Designing a nanobody against a DUF3572 domain-containing protein

The surface this nanobody covers is a largely helical patch on a DUF3572 domain-containing protein from Hyphomicrobiaceae. Leucine, proline and methionine side chains lie there among acidic and polar groups, and a loop near the amino terminus adds positive charge. All structures and binding effects described here are inferred by computation, not observed in experiments.

Target sequence: MSRLKPERITSDNAEAIALEALGFLADDPQRLSRFLSLTGMEPVHLRATAKTREFQDAVLEYMLGDESLLLMFCQDAGIDPMAIASAHALLNGNR

Starting nanobody: QVQLQESGGGLVQAGGSLRLSCAASGNISGINLMGWYRQAPGKEREFVAAIVREGTTVYADSVKGRFTISRDNAKNTVYLQMNSLKPEDTAVYYCASILTHYWGQGTQVTVSS

Co-folded model of the target and the binder:
Amino acid sequence: MSRLKPERITSDNAEAIALEALGFLADDPQRLSRFLSLTGMEPVHLRATAKTREFQDAVLEYMLGDESLLLMFCQDAGIDPMAIASAHALLNGNR
Amino acid sequence: QVQLQESGGGLVQAGGSLRLSCAASGNISGINLMGWYRQAPGKEREFVAAIVREGTTVYADSVKGRFTISRDNAKNTVYLQMNSLKPEDTAVYYCASILTHYWGQGTQVTVSS
């Protein structure tokens, strides 16, 4: 699988990356619990907010603030770590 | 801003080894997540390996088992030990501060058959 490169990040694949990161967090109850606790998000609101840019930005910002977690996600997803920073910048800059 | 200086490149025969170094100086507040990238002639730059200050590493599939990234945090230096080198590893190798997008000047690695 080819790694997604930072210069090829678009709004669509930035959303896809954020949703993959959420899935990665959700696959481990402790990771998900920590994310929800640190971001202040209630579990009941996840489905309703998952498609919003605000939520996607928050997921990527959380990942970027924990570099070891970020690398574990990147290994699992086959994504260049620099592409995550590009995806976050694009989602943030389109506000 | 951080300055990144690569060294250790050179010419080596296939099957050989090289060790690259990347020394960081200046504003080092952004060097927690460091990486190596490479660019062969006529190709796009590609990810090789990354390491966080705490030691977690990730590798591209093409280099797993042959390359080892490491760091000496006291020296603000990151290393890439390259073993079992192949001609397809020939490239300019760049050190990067991944989250802040700072790059070194690059060091040439040439692997002859």

Numbering is sequential along each chain and follows no antibody scheme. At the start, the binder's CDR1 and CDR2 loops cover target Glu67, Ser68, Leu71 and Gln75, while CDR3 and the framework gather around target Asp80, Pro81 and Met82. Each mutant is made from the best design so far, called the working design, and compared with it.

What does Val52Ser in CDR2 do?

Result: The mutant is predicted to bind more tightly and becomes the working design. Valine rests against target Glu67 and Leu71. Serine gives up Leu71, keeps Glu67 and adds a hydrogen bond to target Ser68, suggesting that a small polar side chain suits this spot.

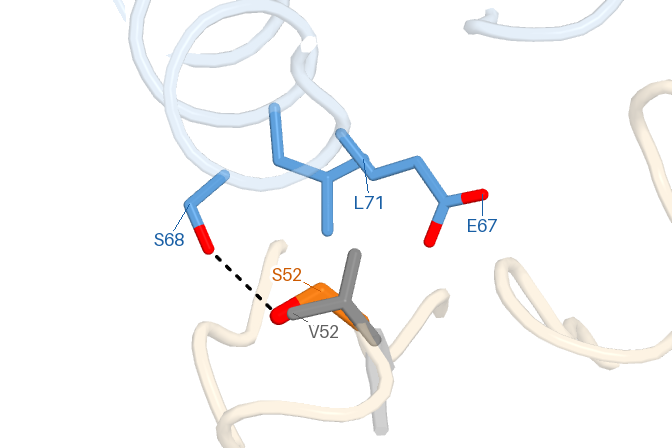
Val52Ser beside target Glu67, Ser68 and Leu71, with the old side chain gray, the new one orange and target residues blue. Dashes in these pictures mark polar contacts in a single prediction; only those that persist from model to model count as bonds in the text.

How does Leu99Tyr in CDR3 fare?

Result: This edit is predicted to be advantageous and is carried forward. Leucine meets only target Glu67, whereas tyrosine also reaches Leu64 and Leu70 and hydrogen-bonds to the Leu64 backbone. Elsewhere, the backbone of binder Arg53 gains a hydrogen bond to target Glu67, while binder Ala50 eases off Leu71 and Ser52 loses its bond to Ser68. The ring's longer reach probably outweighs those losses.

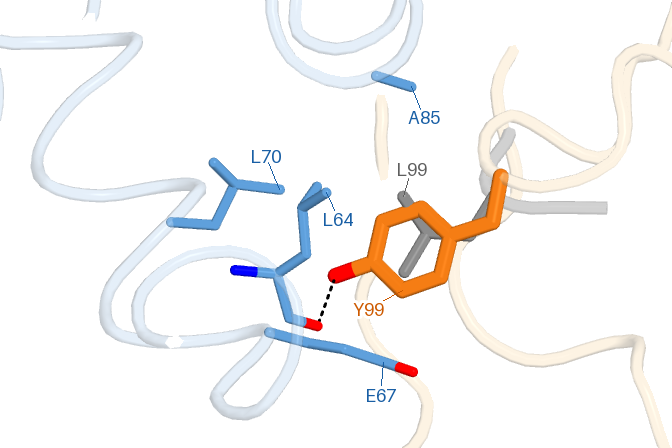
Leu99Tyr with target Leu64, Glu67, Leu70 and Ala85.

What follows from Ser52Arg in CDR2?

Result: Binding is predicted to be far weaker, so serine stays. Serine sits against target Glu67, but the mutant cannot be placed reliably on the target. Although arginine could in principle pair with glutamate, it may be too long for this space.

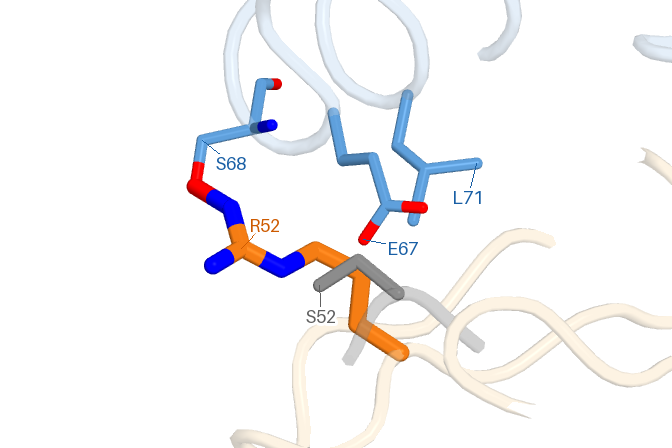
Ser52Arg near target Glu67, Ser68 and Leu71.

How does Ile51Tyr/Thr56Asp/Tyr59Ala/Tyr99Trp, spanning CDR2 and CDR3, compare?

Result: The combination is predicted to be severely damaging and is dropped. Binder positions 51 and 59 lose their faint contacts, and Asp56 keeps the hydrogen bond to target Ser68 but leaves Leu71. Trp99 still meets target Leu64 and Leu70 and adds Ala85, but hydrogen-bonds to Glu67 instead of the Leu64 backbone. Binder Phe47 and Val58 also lose target Met1. No single edit can be blamed.

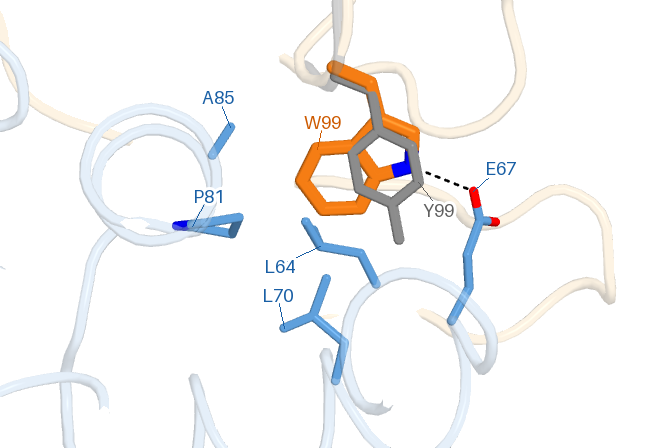
Tyr99Trp among target Leu64, Glu67, Leu70, Pro81 and Ala85.

What is the effect of Ala50Asn in CDR2?

Result: The mutant is predicted to bind much more weakly, and alanine is retained. Alanine only grazes target Leu71 and Pro81. Asparagine presses against Pro81 and hydrogen-bonds to target Arg3, and binder Leu33 also gains Pro81. However, binder Phe47 loses target Asp80 and Pro81, and Thr56 loses its bond to Ser68. The larger side chain seems to unsettle its neighbors.

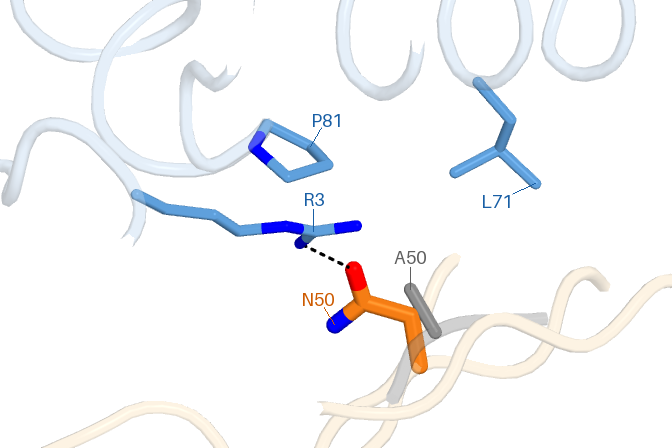
Ala50Asn with target Arg3, Leu71 and Pro81.

What happens with Val58Trp in CDR2?

Result: It is predicted to be highly damaging and is not kept. Valine touches target Met1, Leu71 and Gln75. Tryptophan trades Met1 for Cys74, Ile79 and Pro81, while binder Phe47 loses target Met1 and Asp80. The large ring may win its contacts by displacing the adjacent framework.

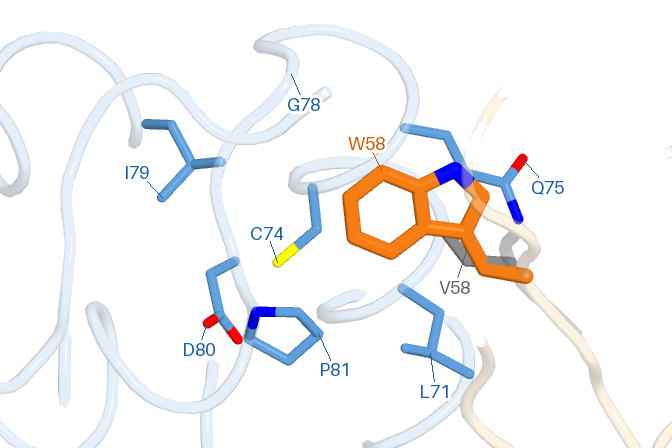
Val58Trp beside target Leu71, Cys74, Gln75, Ile79 and Pro81.

Does Tyr59Phe in CDR2 change binding?

Result: The edit is predicted to be tolerated, with no clear gain, so tyrosine remains. Tyrosine just brushes target Met1, and phenylalanine is similarly peripheral, skimming Met1 and Gln75. The hydroxyl group appears to contribute little.

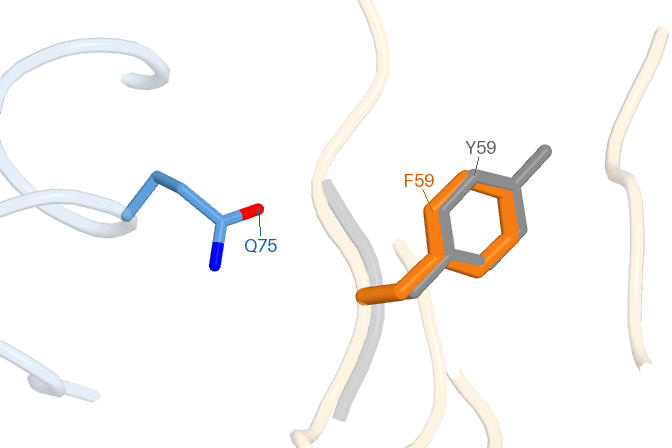
Tyr59Phe near target Gln75.

What does Ala50Lys do in CDR2?

Result: Much weaker binding is predicted, and the working design stands. Alanine lies at the fringe of target Leu71 and Pro81, but the lysine mutant yields no dependable complex from which to read contacts. Taken with the asparagine mutant, this suggests little room here for a larger polar group.

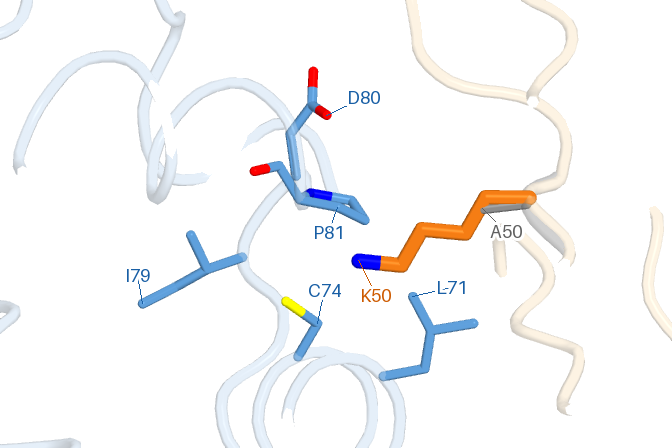
Ala50Lys laid onto the working design's pose, with target Leu71, Cys74, Ile79, Asp80 and Pro81.

How does Leu33Glu/Ser52His/Thr57Tyr/Tyr99Phe, across all three CDRs, fare?

Result: Together these edits are predicted to be very damaging, and none is kept. Beforehand, binder Leu33 meets target Leu71, Ser52 meets Glu67, Thr57 is marginal and Tyr99 bonds to the Leu64 backbone. The mutant's placement is too uncertain to compare. A charge beside target Leu71, added bulk at binder position 52 and the missing tyrosine hydroxyl are plausible but inseparable causes.

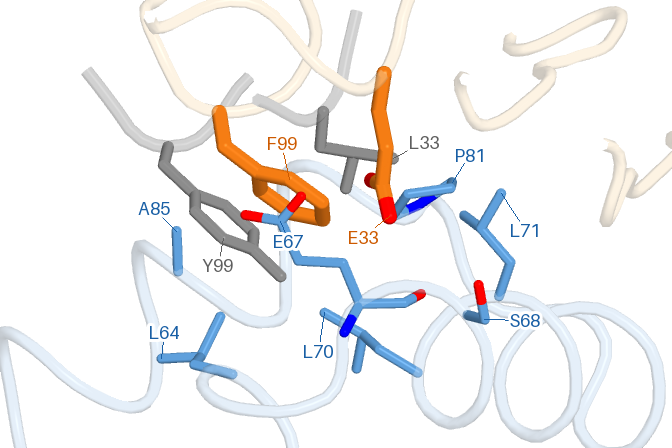
Tyr99Phe and Leu33Glu with target Leu64, Glu67, Leu70 and Leu71.

What comes of Ser52Arg/Glu54Asp/Thr56Val/Tyr59Gln, all in CDR2?

Result: This mutant is predicted to bind far more weakly and is set aside. No trustworthy binding arrangement emerges. Valine cannot reproduce a hydroxyl bond from binder Thr56 to target Ser68, while binder Glu54 and Tyr59 have little contact to lose. Ser52Arg is predicted to be severely damaging alone, so it could suffice to explain the outcome.

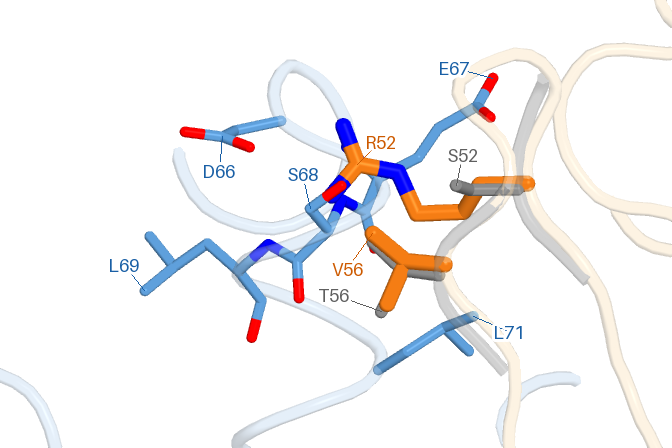
Ser52Arg and Thr56Val laid onto the working design's pose, near target Asp66, Glu67, Ser68, Leu69 and Leu71.

How does the design respond to Ile98Phe in CDR3?

Result: The edit is predicted to be strongly damaging, so isoleucine stays. Isoleucine nestles against target Pro81 and Met82, whereas the phenylalanine mutant has no convincing fit to inspect. Both side chains are hydrophobic, which points to size or shape as the likely problem.

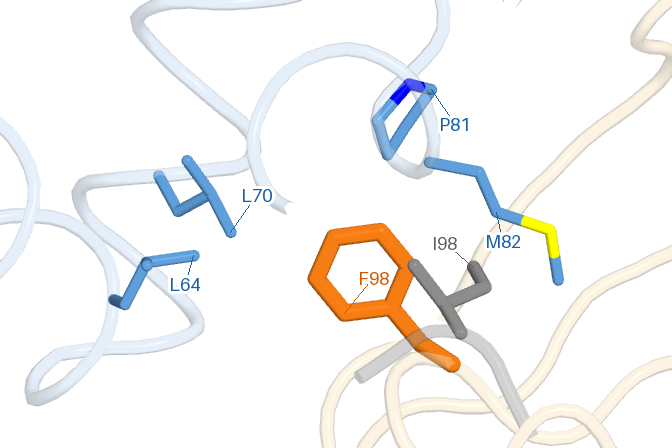
Ile98Phe with target Leu64, Leu70, Pro81 and Met82.

What is the effect of Leu33His in CDR1?

Result: The mutant is predicted to bind more weakly and is not adopted. Leucine lies against target Leu71. Histidine adds Glu67 and Leu70 and hydrogen-bonds to the Glu67 backbone, and binder Glu54 also engages Glu67. In exchange, binder Thr56 loses its bond to target Ser68 and Tyr99 loses Glu67. The new contacts apparently do not repay the disturbance.

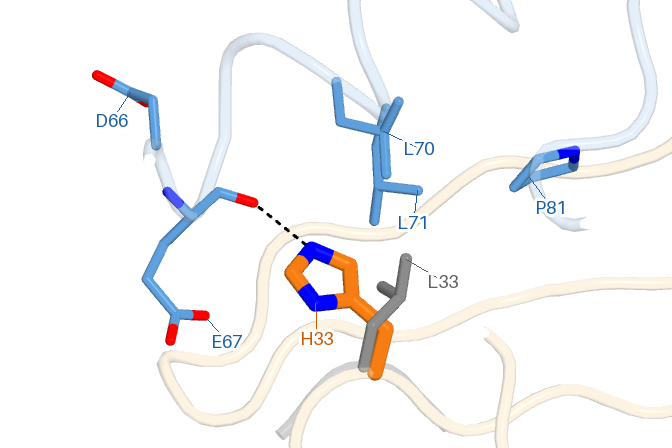
Leu33His beside target Glu67, Leu70 and Leu71.

What about Leu33Tyr at the same position?

Result: Here binding is predicted to be much weaker, and leucine remains. Tyrosine keeps target Leu71 and takes up Glu67, Leu70 and a hydrogen bond to the Leu64 backbone, exactly the contacts that binder Tyr99 loses. The two tyrosines seem to compete for one site.

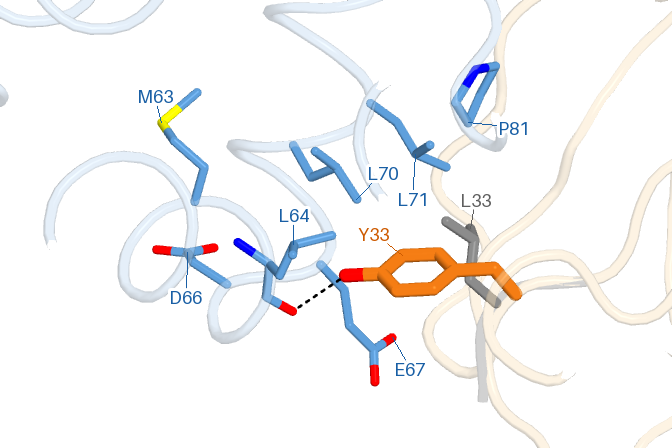
Leu33Tyr among target Leu64, Glu67, Leu70 and Leu71.

How does Tyr99Arg in CDR3 compare?

Result: Arginine is predicted to be tolerated, leaving binding about the same, and the working design keeps tyrosine. Arginine still touches target Leu64 but gives up the backbone bond, Glu67 and Leu70, forming a salt bridge with target Glu61 instead. Binder Ala50 regains target Leu71, and Ser52 regains its bond to Ser68. The gains and losses appear to balance.

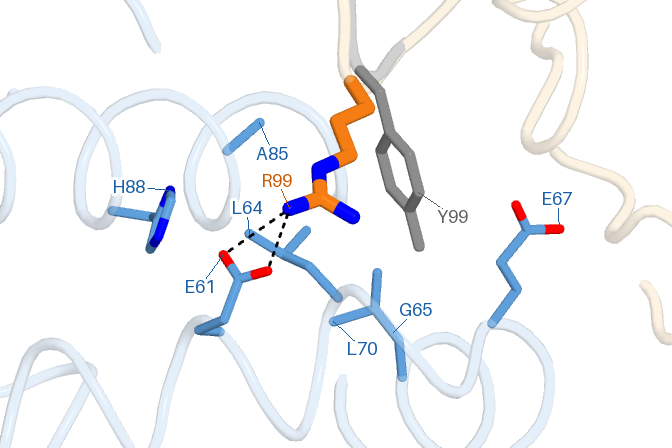
Tyr99Arg with target Glu61, Leu64, Glu67 and Leu70.

What comes of Gly30Ser/Arg53Ser/Thr56Ser/Val58Ala, in CDR1 and CDR2?

Result: The set is predicted to be advantageous, and all four edits enter the working design. Binder Ser53 keeps the backbone hydrogen bond to target Glu67 and adds one from its side chain. Ser56 holds target Ser68 while releasing Leu71, and Ala58 holds target Leu71 and Gln75 while releasing Met1. Position 30 makes no lasting contact either way. The backbone of binder Tyr59 gains a hydrogen bond to target Gln75. Smaller side chains may let CDR2 settle closer, though no edit can be credited alone.

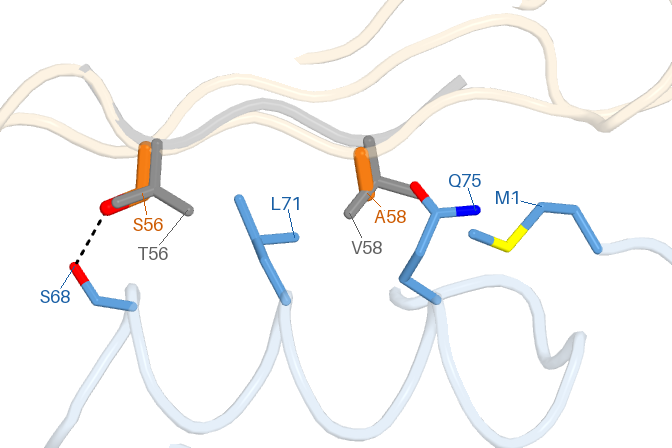
Val58Ala and Thr56Ser with target Met1, Ser68, Leu71 and Gln75.

What does Ser52Tyr do in CDR2?

Result: A large loss of binding is predicted, so serine is retained. Tyrosine extends beyond target Glu67 to Leu70 and Leu71, but binder Ser53 loses its backbone bond to Glu67. In the framework, Glu44 loses its salt bridge to target Arg8 and Arg45 its backbone bond to Lys5, while Arg45 and Trp103 pick up target Leu4. Such distant changes suggest that the ring shifts the whole nanobody.

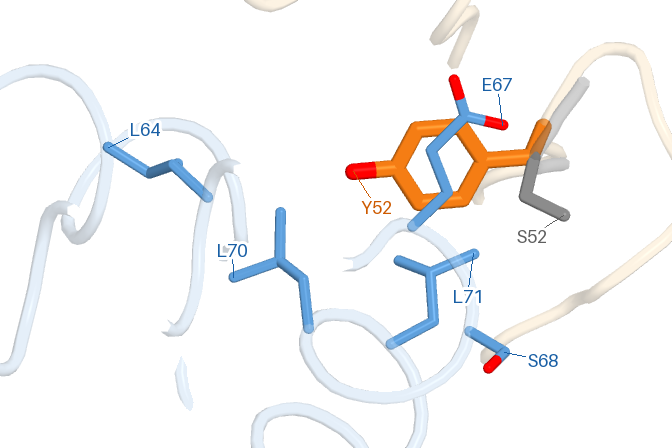
Ser52Tyr beside target Leu64, Glu67, Ser68, Leu70 and Leu71.

How does His101Ser in CDR3 fare?

Result: Predicted binding is essentially unchanged, and histidine stays. Histidine leans on target Met82, which serine scarcely reaches. That contact may be dispensable because binder Tyr37, Ile98 and Trp103 also surround the methionine.

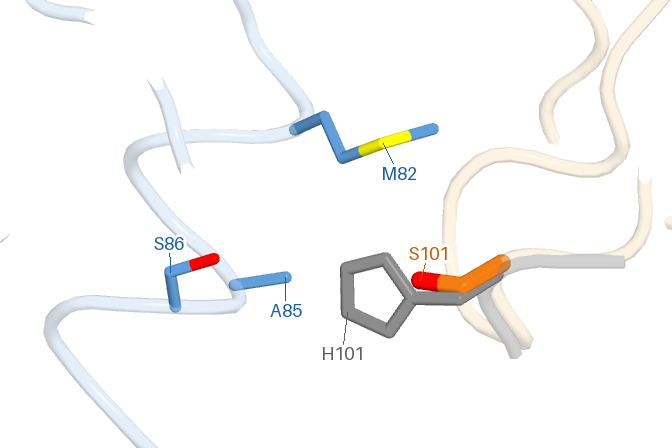
His101Ser near target Met82, Ala85 and Ser86.

The best design overall carries Gly30Ser/Val52Ser/Arg53Ser/Thr56Ser/Val58Ala/Leu99Tyr. It is predicted to bind far more tightly than the starting nanobody, and its interface is modelled with confidence.

Final sequence: QVQLQESGGGLVQAGGSLRLSCAASGNISSINLMGWYRQAPGKEREFVAAISSEGSTAYADSVKGRFTISRDNAKNTVYLQMNSLKPEDTAVYYCASIYTHYWGQGTQVTVSS

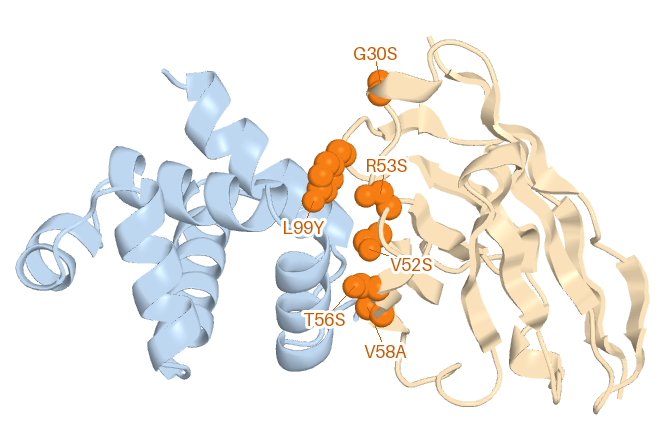
The whole final complex, with the target pale blue, the binder pale orange and side chains that differ from the start as orange spheres.

Against this target, the predictions favor a compact CDR2 along the helix bearing target Glu67, Ser68, Leu71 and Gln75. That means alanine at binder position 50 and serine at 52, with serines at 53 and 56 and alanine at 58 supported as a group. They favor aliphatic side chains at the hydrophobic contacts, with binder Leu33 on target Leu71 and Ile98 on target Pro81 and Met82. Position 99 benefits from a long side chain that reaches target Leu64 and makes a polar contact, as tyrosine and arginine do. Phenylalanine at 59 and serine at 101 are tolerated.

The modelled interface also rests on the unedited framework, with binder Tyr37, Phe47 and Trp103 around target Asp80 to Met82, and binder Glu44 and Arg45 holding target Arg8 and Lys5. The predictions argue against larger polar residues at binder position 50, bulk at 52 or 58, and aromatic rings at 33 or 98. On this surface, extra contacts from a bigger side chain often cost those its neighbors already make.